# Designing an antibody Fv against an Aeropyrum FeoA-like protein

The target is the ferrous iron transporter FeoA-like domain-containing protein from Aeropyrum sp.

Target sequence: MGRYGLTIMPLSVARAGSVNVTIREVKVDDELKFRLYYMGLFPGASIRIIRNDGFSPVIVEVQESLIAISRDTADSILVEVEEMW

Starting Fv, numbered sequentially along each chain: VH: EVKLEESGGGLVQPGGSMKLSCAASGFPFSNSSMDWVRQSPEKGLEWVAEIRPKSRNYATNYAESVKGRFTISRDDSRSVVYLQMNNLKPEDTGIYYCTGSSFLYWGQGTTLTVSS VL: DIVLTQSPASLAVSLGQRATISCRASESLLYDDVNYLNWFQQKAGQPPKFLIYAASFLYSGVPARFSGSGSGTDFSLIIHPVEEDDTAVYFCQQTLFGPVTFGGGTKLEIK

Every structure and every effect on binding described here comes from computation, not from an experiment.

## 1. Light-chain F57Y

Q: Is light-chain F57Y, in CDR-L2, a good or a bad idea for binding?

A: Neither, as predicted binding holds steady. Phe57 rests against target Pro10, and tyrosine does the same. The aromatic ring survives, and the added hydroxyl finds no hydrogen-bond partner on the target. The starting design remains the parent, the best design so far, on which the next step is built.

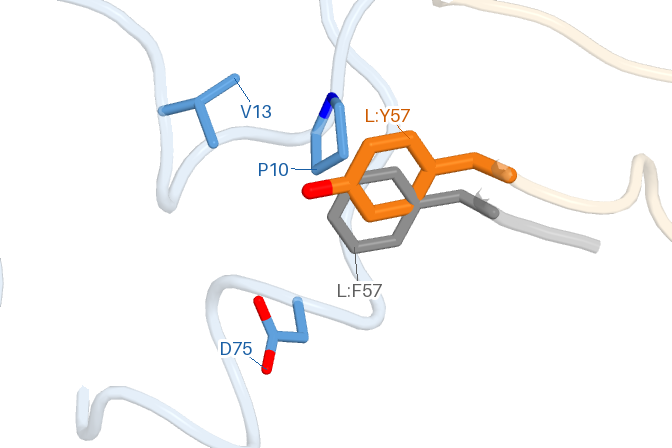
Light-chain F57Y beside target Pro10, Val13 and Asp75, with the old side chain gray, the new one orange and target residues blue. Dashes in these pictures mark polar contacts in a single prediction; the text counts only contacts that most of the models share.

## 2. Heavy-chain R56L and light-chain Y53S

Q: Is the variant with heavy-chain R56L and light-chain Y53S predicted to bind more strongly?

A: No, it appears comparable, and the parent stays. In CDR-H2, Arg56 hydrogen-bonds to target Asn20 and forms a salt bridge with Glu82, whereas leucine merely leans on Glu82. Framework Tyr53 covers target Ile8, Met9, Pro10 and Leu78, but serine reaches only Ile8.

Adjustments elsewhere may offset these losses. Heavy-chain Arg52 meets target Tyr4, and heavy-chain Ser102 gives up packing on Ile8 while gaining hydrogen bonds to Leu6 and Glu80.

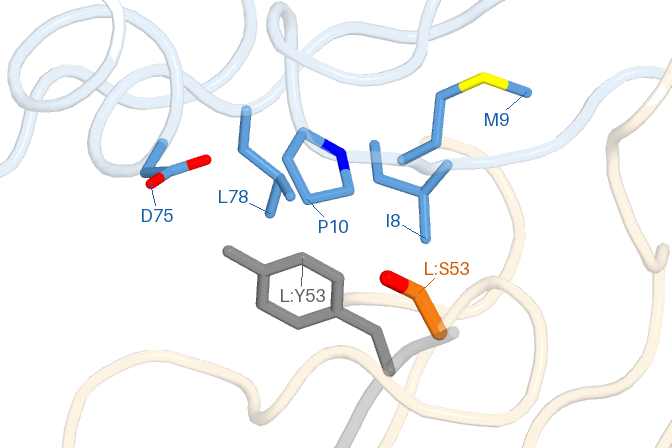
Light-chain Y53S with target Ile8, Met9, Pro10, Asp75 and Leu78.

## 3. Heavy-chain S32E

Q: A quick check on heavy-chain S32E: gain, loss or wash?

A: A large predicted loss, so the mutation is dropped. Ser32 in CDR-H1 hydrogen-bonds to target Arg24. Glutamate looks like a natural partner for arginine, yet the variant yields no reliable bound structure. The longer side chain may not fit where serine does, though there are no dependable contacts to confirm this.

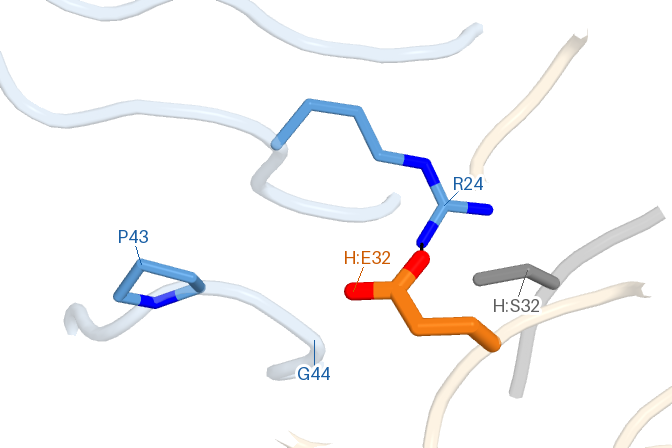
Heavy-chain S32E near target Arg24, Pro43 and Gly44.

## 4. Heavy-chain R52Y and light-chain T95S

Q: How would heavy-chain R52Y and light-chain T95S change engagement with the target?

A: They weaken it in the prediction, and neither is kept. Tyrosine at position 52 in CDR-H2 packs against target Leu6 but forfeits arginine's salt bridge with Glu82. In CDR-L3, serine preserves Thr95's hydrogen bond to target Thr7. The lost charge pair is the likelier cause, but the mutations are not tested apart.

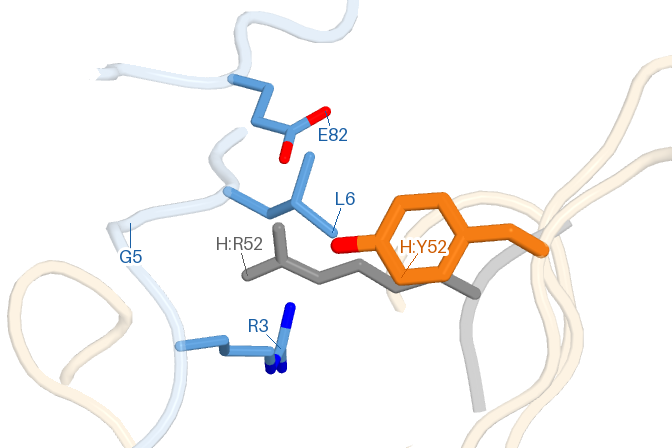
Heavy-chain R52Y with target Arg3, Gly5, Leu6 and Glu82.

## 5. Heavy-chain S102E

Q: Does heavy-chain S102E hurt binding?

A: Yes, it is predicted to hurt badly, and the parent stands. Ser102 in CDR-H3 lies against target Ile8 and Glu80 and hydrogen-bonds to the latter. With glutamate, the complex cannot be modelled with confidence. A negative charge between a hydrophobic side chain and another carboxylate would plausibly be both poorly solvated and repelled.

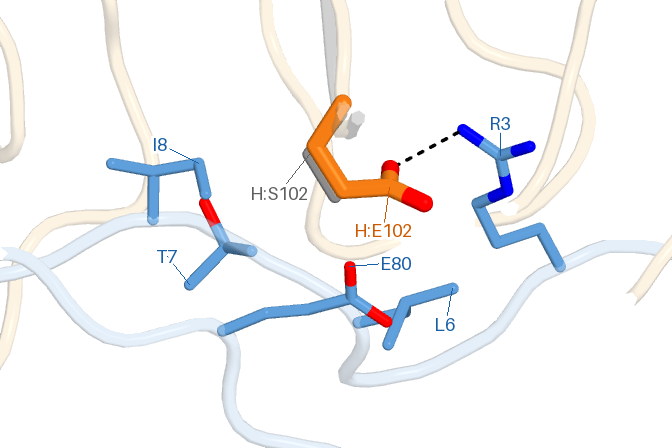
Heavy-chain S102E among target Arg3, Leu6, Thr7, Ile8 and Glu80.

## 6. Heavy-chain S102D

Q: Could you check whether the heavy-chain S102D version is a better binder than the parent?

A: It is predicted to be a far poorer one and is discarded. Aspartate also replaces the hydroxyl that bonds to target Glu80, and again no trustworthy binding arrangement emerges. Shortening the acid brings no rescue, which suggests that the charge matters more than glutamate's length.

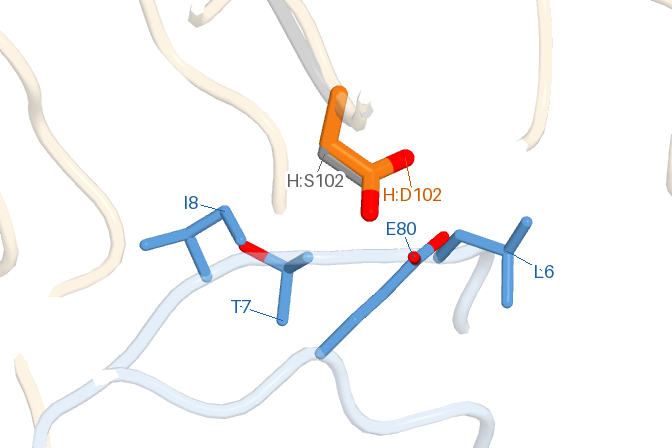
Heavy-chain S102D, laid onto the parent's pose, with target Leu6, Thr7, Ile8 and Glu80.

## 7. Heavy-chain R56K and light-chain D32N

Q: Heavy-chain R56K with light-chain D32N: good idea or bad idea?

A: A good idea, as predicted affinity rises, and this becomes the parent. Lys56 keeps the hydrogen bond to target Asn20 but, in this model, lacks arginine's salt bridge with Glu82. Asn32 in CDR-L1 still lies against target Arg15, without aspartate's salt bridge.

Losing charge pairs does not explain a gain. New light-chain contacts might: Tyr31 meets target Glu83, Tyr36 meets Gly5, and Thr95 hydrogen-bonds to the Leu6 backbone. The credit cannot be divided between the mutations.

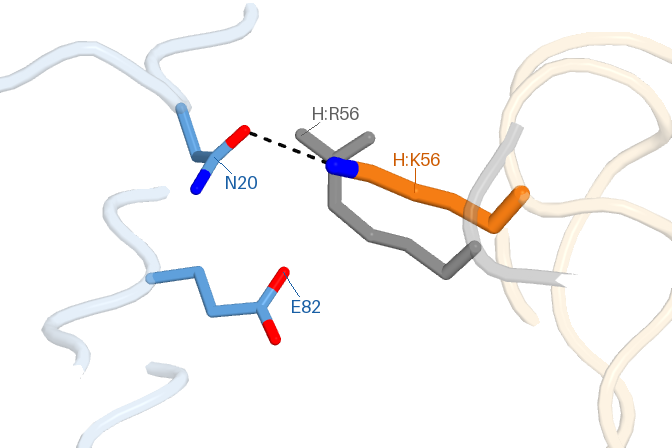
Heavy-chain R56K with target Asn20 and Glu82.

## 8. Light-chain F57I

Q: Is the light-chain F57I variant expected to bind more strongly?

A: No, it appears to bind more weakly and is set aside. In the current parent, Phe57 spans target Pro10 and Val13. Isoleucine holds only Pro10, and a new hydrogen bond from light-chain Tyr36 to target Glu83 does not make up the difference. A flat ring probably covers this patch better than a branched chain.

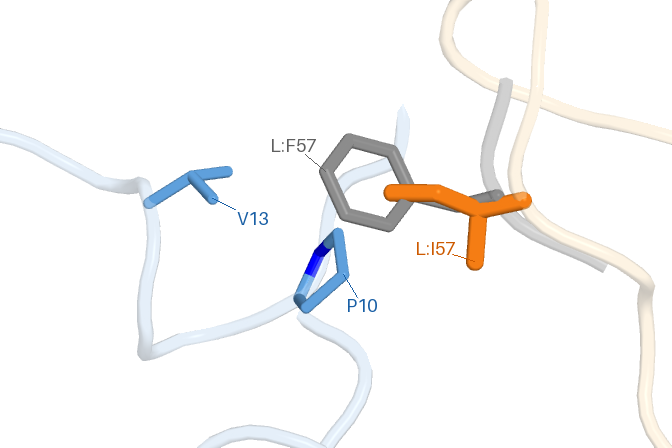
Light-chain F57I against target Pro10 and Val13.

## 9. Light-chain Y36K

Q: Is light-chain Y36K a gain, a loss or a wash?

A: A predicted gain, carried into the new parent. Tyr36 in CDR-L1 packs against target Gly5 and Thr7. Lysine lets go of Gly5, keeps Thr7 and forms a salt bridge with Glu83, while heavy-chain Arg52 settles against target Leu6. Lysine likely suits this spot because its carbon chain can pack while its charged tip reaches the target's acidic C-terminal loop.

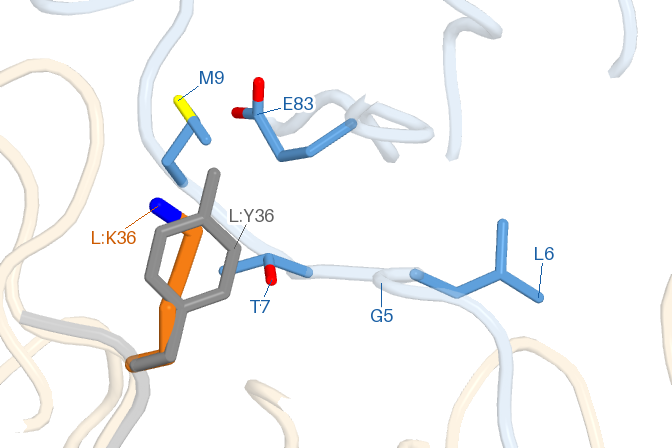
Light-chain Y36K with target Gly5, Leu6, Thr7, Met9 and Glu83.

## 10. Heavy-chain S102T

Q: What would heavy-chain S102T do to engagement with the target?

A: It strengthens the modelled engagement and joins the parent. Threonine retains serine's hydrogen bond to target Glu80 and its packing on Ile8 and Glu80, and now touches Leu6 too. The extra methyl group presumably fills space beside these strand residues. Unlike the acids in steps 5 and 6, threonine keeps a neutral hydroxyl facing Glu80.

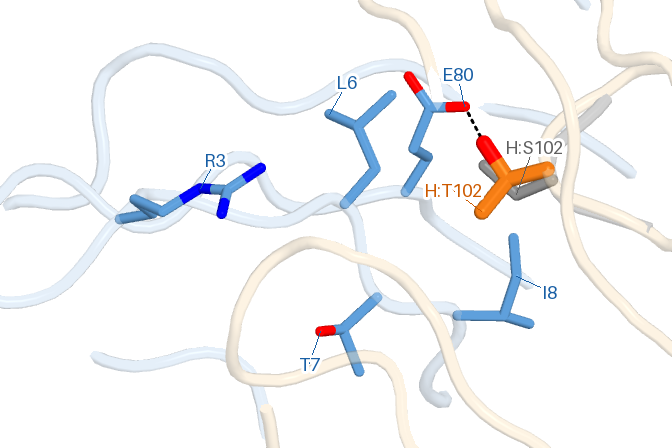
Heavy-chain S102T among target Arg3, Leu6, Thr7, Ile8 and Glu80.

## 11. Heavy-chain Y105D

Q: Does heavy-chain Y105D harm binding?

A: Yes, severely in the prediction, so tyrosine stays. Tyr105 in CDR-H3 hydrogen-bonds to target Glu25, while aspartate makes no lasting contact. Other heavy-chain contacts go too: Thr102's bond to target Glu80, Leu104's packing on Arg24 and Arg52's on Leu6. Aspartate is probably too short and wrongly charged for Glu25, and it seems to unsettle the surrounding interface.

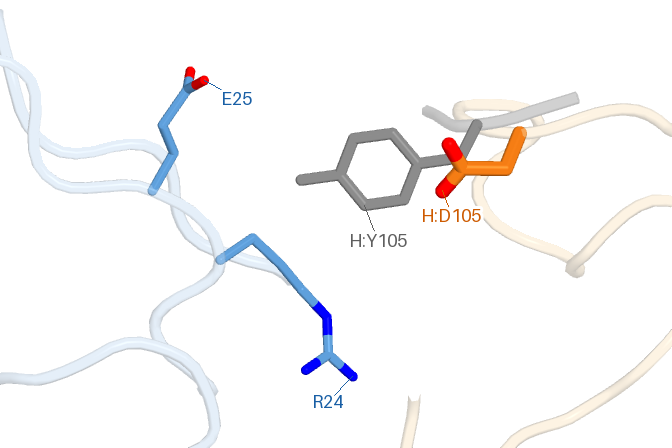
Heavy-chain Y105D near target Arg24 and Glu25.

## 12. Light-chain G98H

Q: Would you check whether light-chain G98H makes a better binder than the parent?

A: The two are predicted to be on par, so the parent is unchanged. Gly98 in CDR-L3 only grazes target Arg3 and Tyr4. His98 makes a backbone-to-backbone hydrogen bond with Arg3, light-chain Leu96 makes one with Gly5, and light-chain Tyr31 engages Tyr4. These additions bring no clear benefit, perhaps because ordering the target's N-terminal end has a cost.

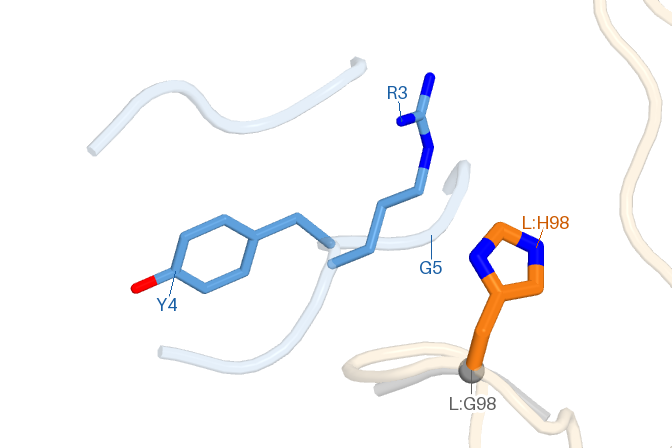
Light-chain G98H with target Arg3, Tyr4 and Gly5.

## 13. Light-chain F57L

Q: Is light-chain F57L a good or a bad move for binding?

A: A bad one, as predicted binding drops sharply, and Phe57 is retained. Like isoleucine, leucine keeps target Pro10 and loses Val13. The contacts do not explain why this drop is larger. Still, tyrosine is tolerated here and both aliphatic replacements fall short, which points to a need for an aromatic ring.

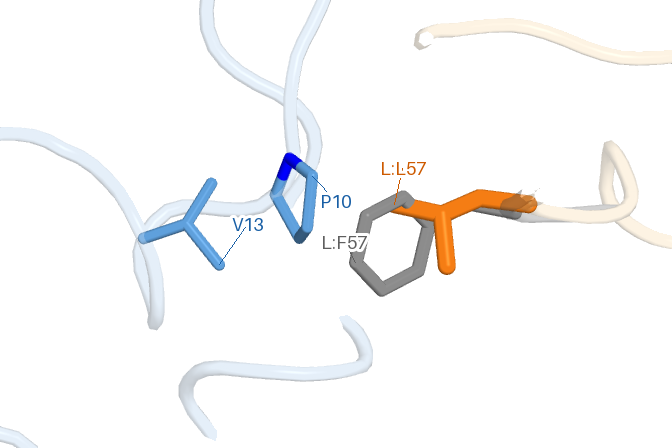
Light-chain F57L against target Pro10 and Val13.

## 14. Heavy-chain N31Q

Q: Is the heavy-chain N31Q variant predicted to bind more tightly?

A: No, it looks comparable and is not adopted. Asn31 in CDR-H1 hydrogen-bonds to target Arg24 through its backbone, and glutamine does likewise. A main-chain bond depends little on the side chain, which probably explains the indifference.

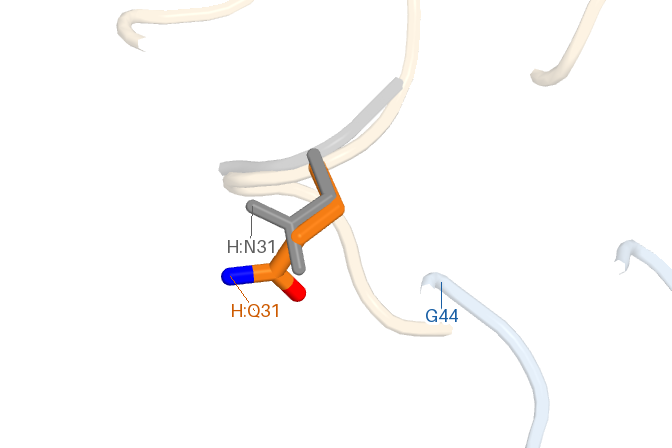
Heavy-chain N31Q near target Gly44.

## 15. Heavy-chain S101F and light-chain Y53R

Q: Gain, loss or wash for heavy-chain S101F with light-chain Y53R?

A: A heavy predicted loss, and both are dropped. In the parent, Ser101 of CDR-H3 just brushes target Ile8, Arg24 and Glu80, while Tyr53 covers Ile8, Met9, Pro10 and Leu78. The variant has no dependable bound model. Phenylalanine may crowd the interface, or arginine may put a charge on a nonpolar patch, and this step cannot tell the two apart.

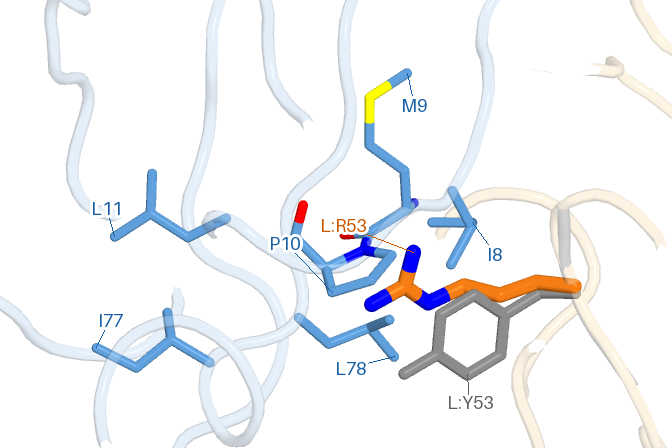
Light-chain Y53R, laid onto the parent's pose, with target Ile8, Met9, Pro10, Leu11, Ile77 and Leu78.

## 16. Heavy-chain K56R and light-chain L96F

Q: How would heavy-chain K56R and light-chain L96F affect engagement?

A: They leave predicted engagement about the same, and the parent stays. By now, Lys56 has a salt bridge with target Glu82 as well as its hydrogen bond to Asn20. Arginine keeps the bridge and simply packs against Asn20. In CDR-L3, phenylalanine rests on target Trp85 as leucine does. Both swaps conserve the local chemistry, which fits the result.

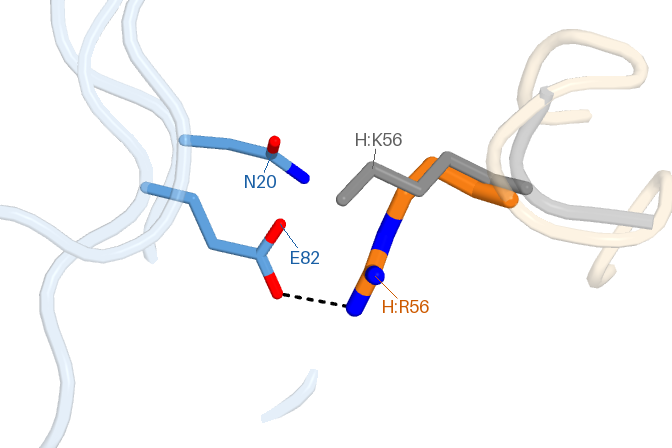
Heavy-chain K56R with target Asn20 and Glu82.

## 17. Light-chain K36T and Y59L

Q: Do light-chain K36T and Y59L hurt binding?

A: Yes, the predicted damage is large, and neither is kept. Thr36 still touches target Thr7 but loses the salt bridge with Glu83. In CDR-L2, Tyr59 hydrogen-bonds to target Glu25 and packs on Glu25 and Leu78, which leucine hardly reaches.

Light-chain Ser60 picks up a bond to Glu25, but heavy-chain Tyr105 loses its own. Heavy-chain Leu104 also leaves target Ile8, and light-chain Asn32 loses a bond to Glu83. Either mutation, or both, could be responsible.

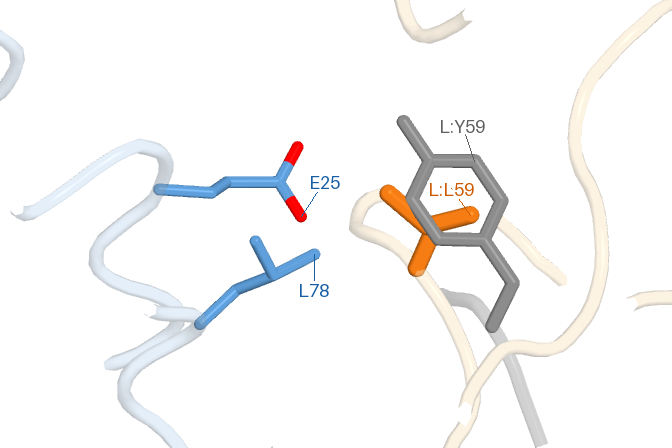
Light-chain Y59L with target Glu25 and Leu78.

## What this target wants from a binder

The best design is the parent from step 10, carrying heavy-chain R56K and S102T and light-chain D32N and Y36K. Its interface is confidently modelled, and it is predicted to bind far better than the starting Fv.

Final sequence: VH: EVKLEESGGGLVQPGGSMKLSCAASGFPFSNSSMDWVRQSPEKGLEWVAEIRPKSKNYATNYAESVKGRFTISRDDSRSVVYLQMNNLKPEDTGIYYCTGSTFLYWGQGTTLTVSS VL: DIVLTQSPASLAVSLGQRATISCRASESLLYNDVNKLNWFQQKAGQPPKFLIYAASFLYSGVPARFSGSGSGTDFSLIIHPVEEDDTAVYFCQQTLFGPVTFGGGTKLEIK

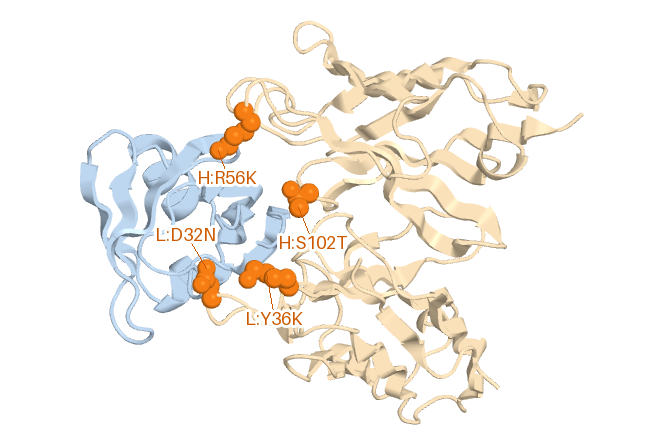
The final complex, with the target pale blue, the binder pale orange and the side chains that differ from the start as orange spheres.

The predictions favor positive charges and hydrogen-bond donors facing the target's glutamates. Light-chain Lys36 pairs with Glu83, and heavy-chain Arg52 and Lys56 pair with Glu82, though position 56 appears more forgiving. Heavy-chain Tyr105 and light-chain Tyr59 bond to Glu25. Heavy-chain position 102 does best with threonine, whose small, neutral side chain bonds to Glu80 while packing on Leu6 and Ile8.

On the target's nonpolar surface, the models favor an aromatic ring at light-chain position 57, over Pro10 and Val13. Light-chain Tyr53 and heavy-chain Leu104 cover Ile8 and Leu78, although serine at 53 is tolerated in one paired change. Target Arg24 is met by heavy-chain Ser32 and the backbone of Asn31.

The predictions argue against acids at heavy-chain positions 32, 102 and 105, aliphatic replacements for light-chain Phe57, and the combination of heavy-chain S101F with light-chain Y53R. Extra contacts with the target's N-terminal end bring no clear computed gain on their own.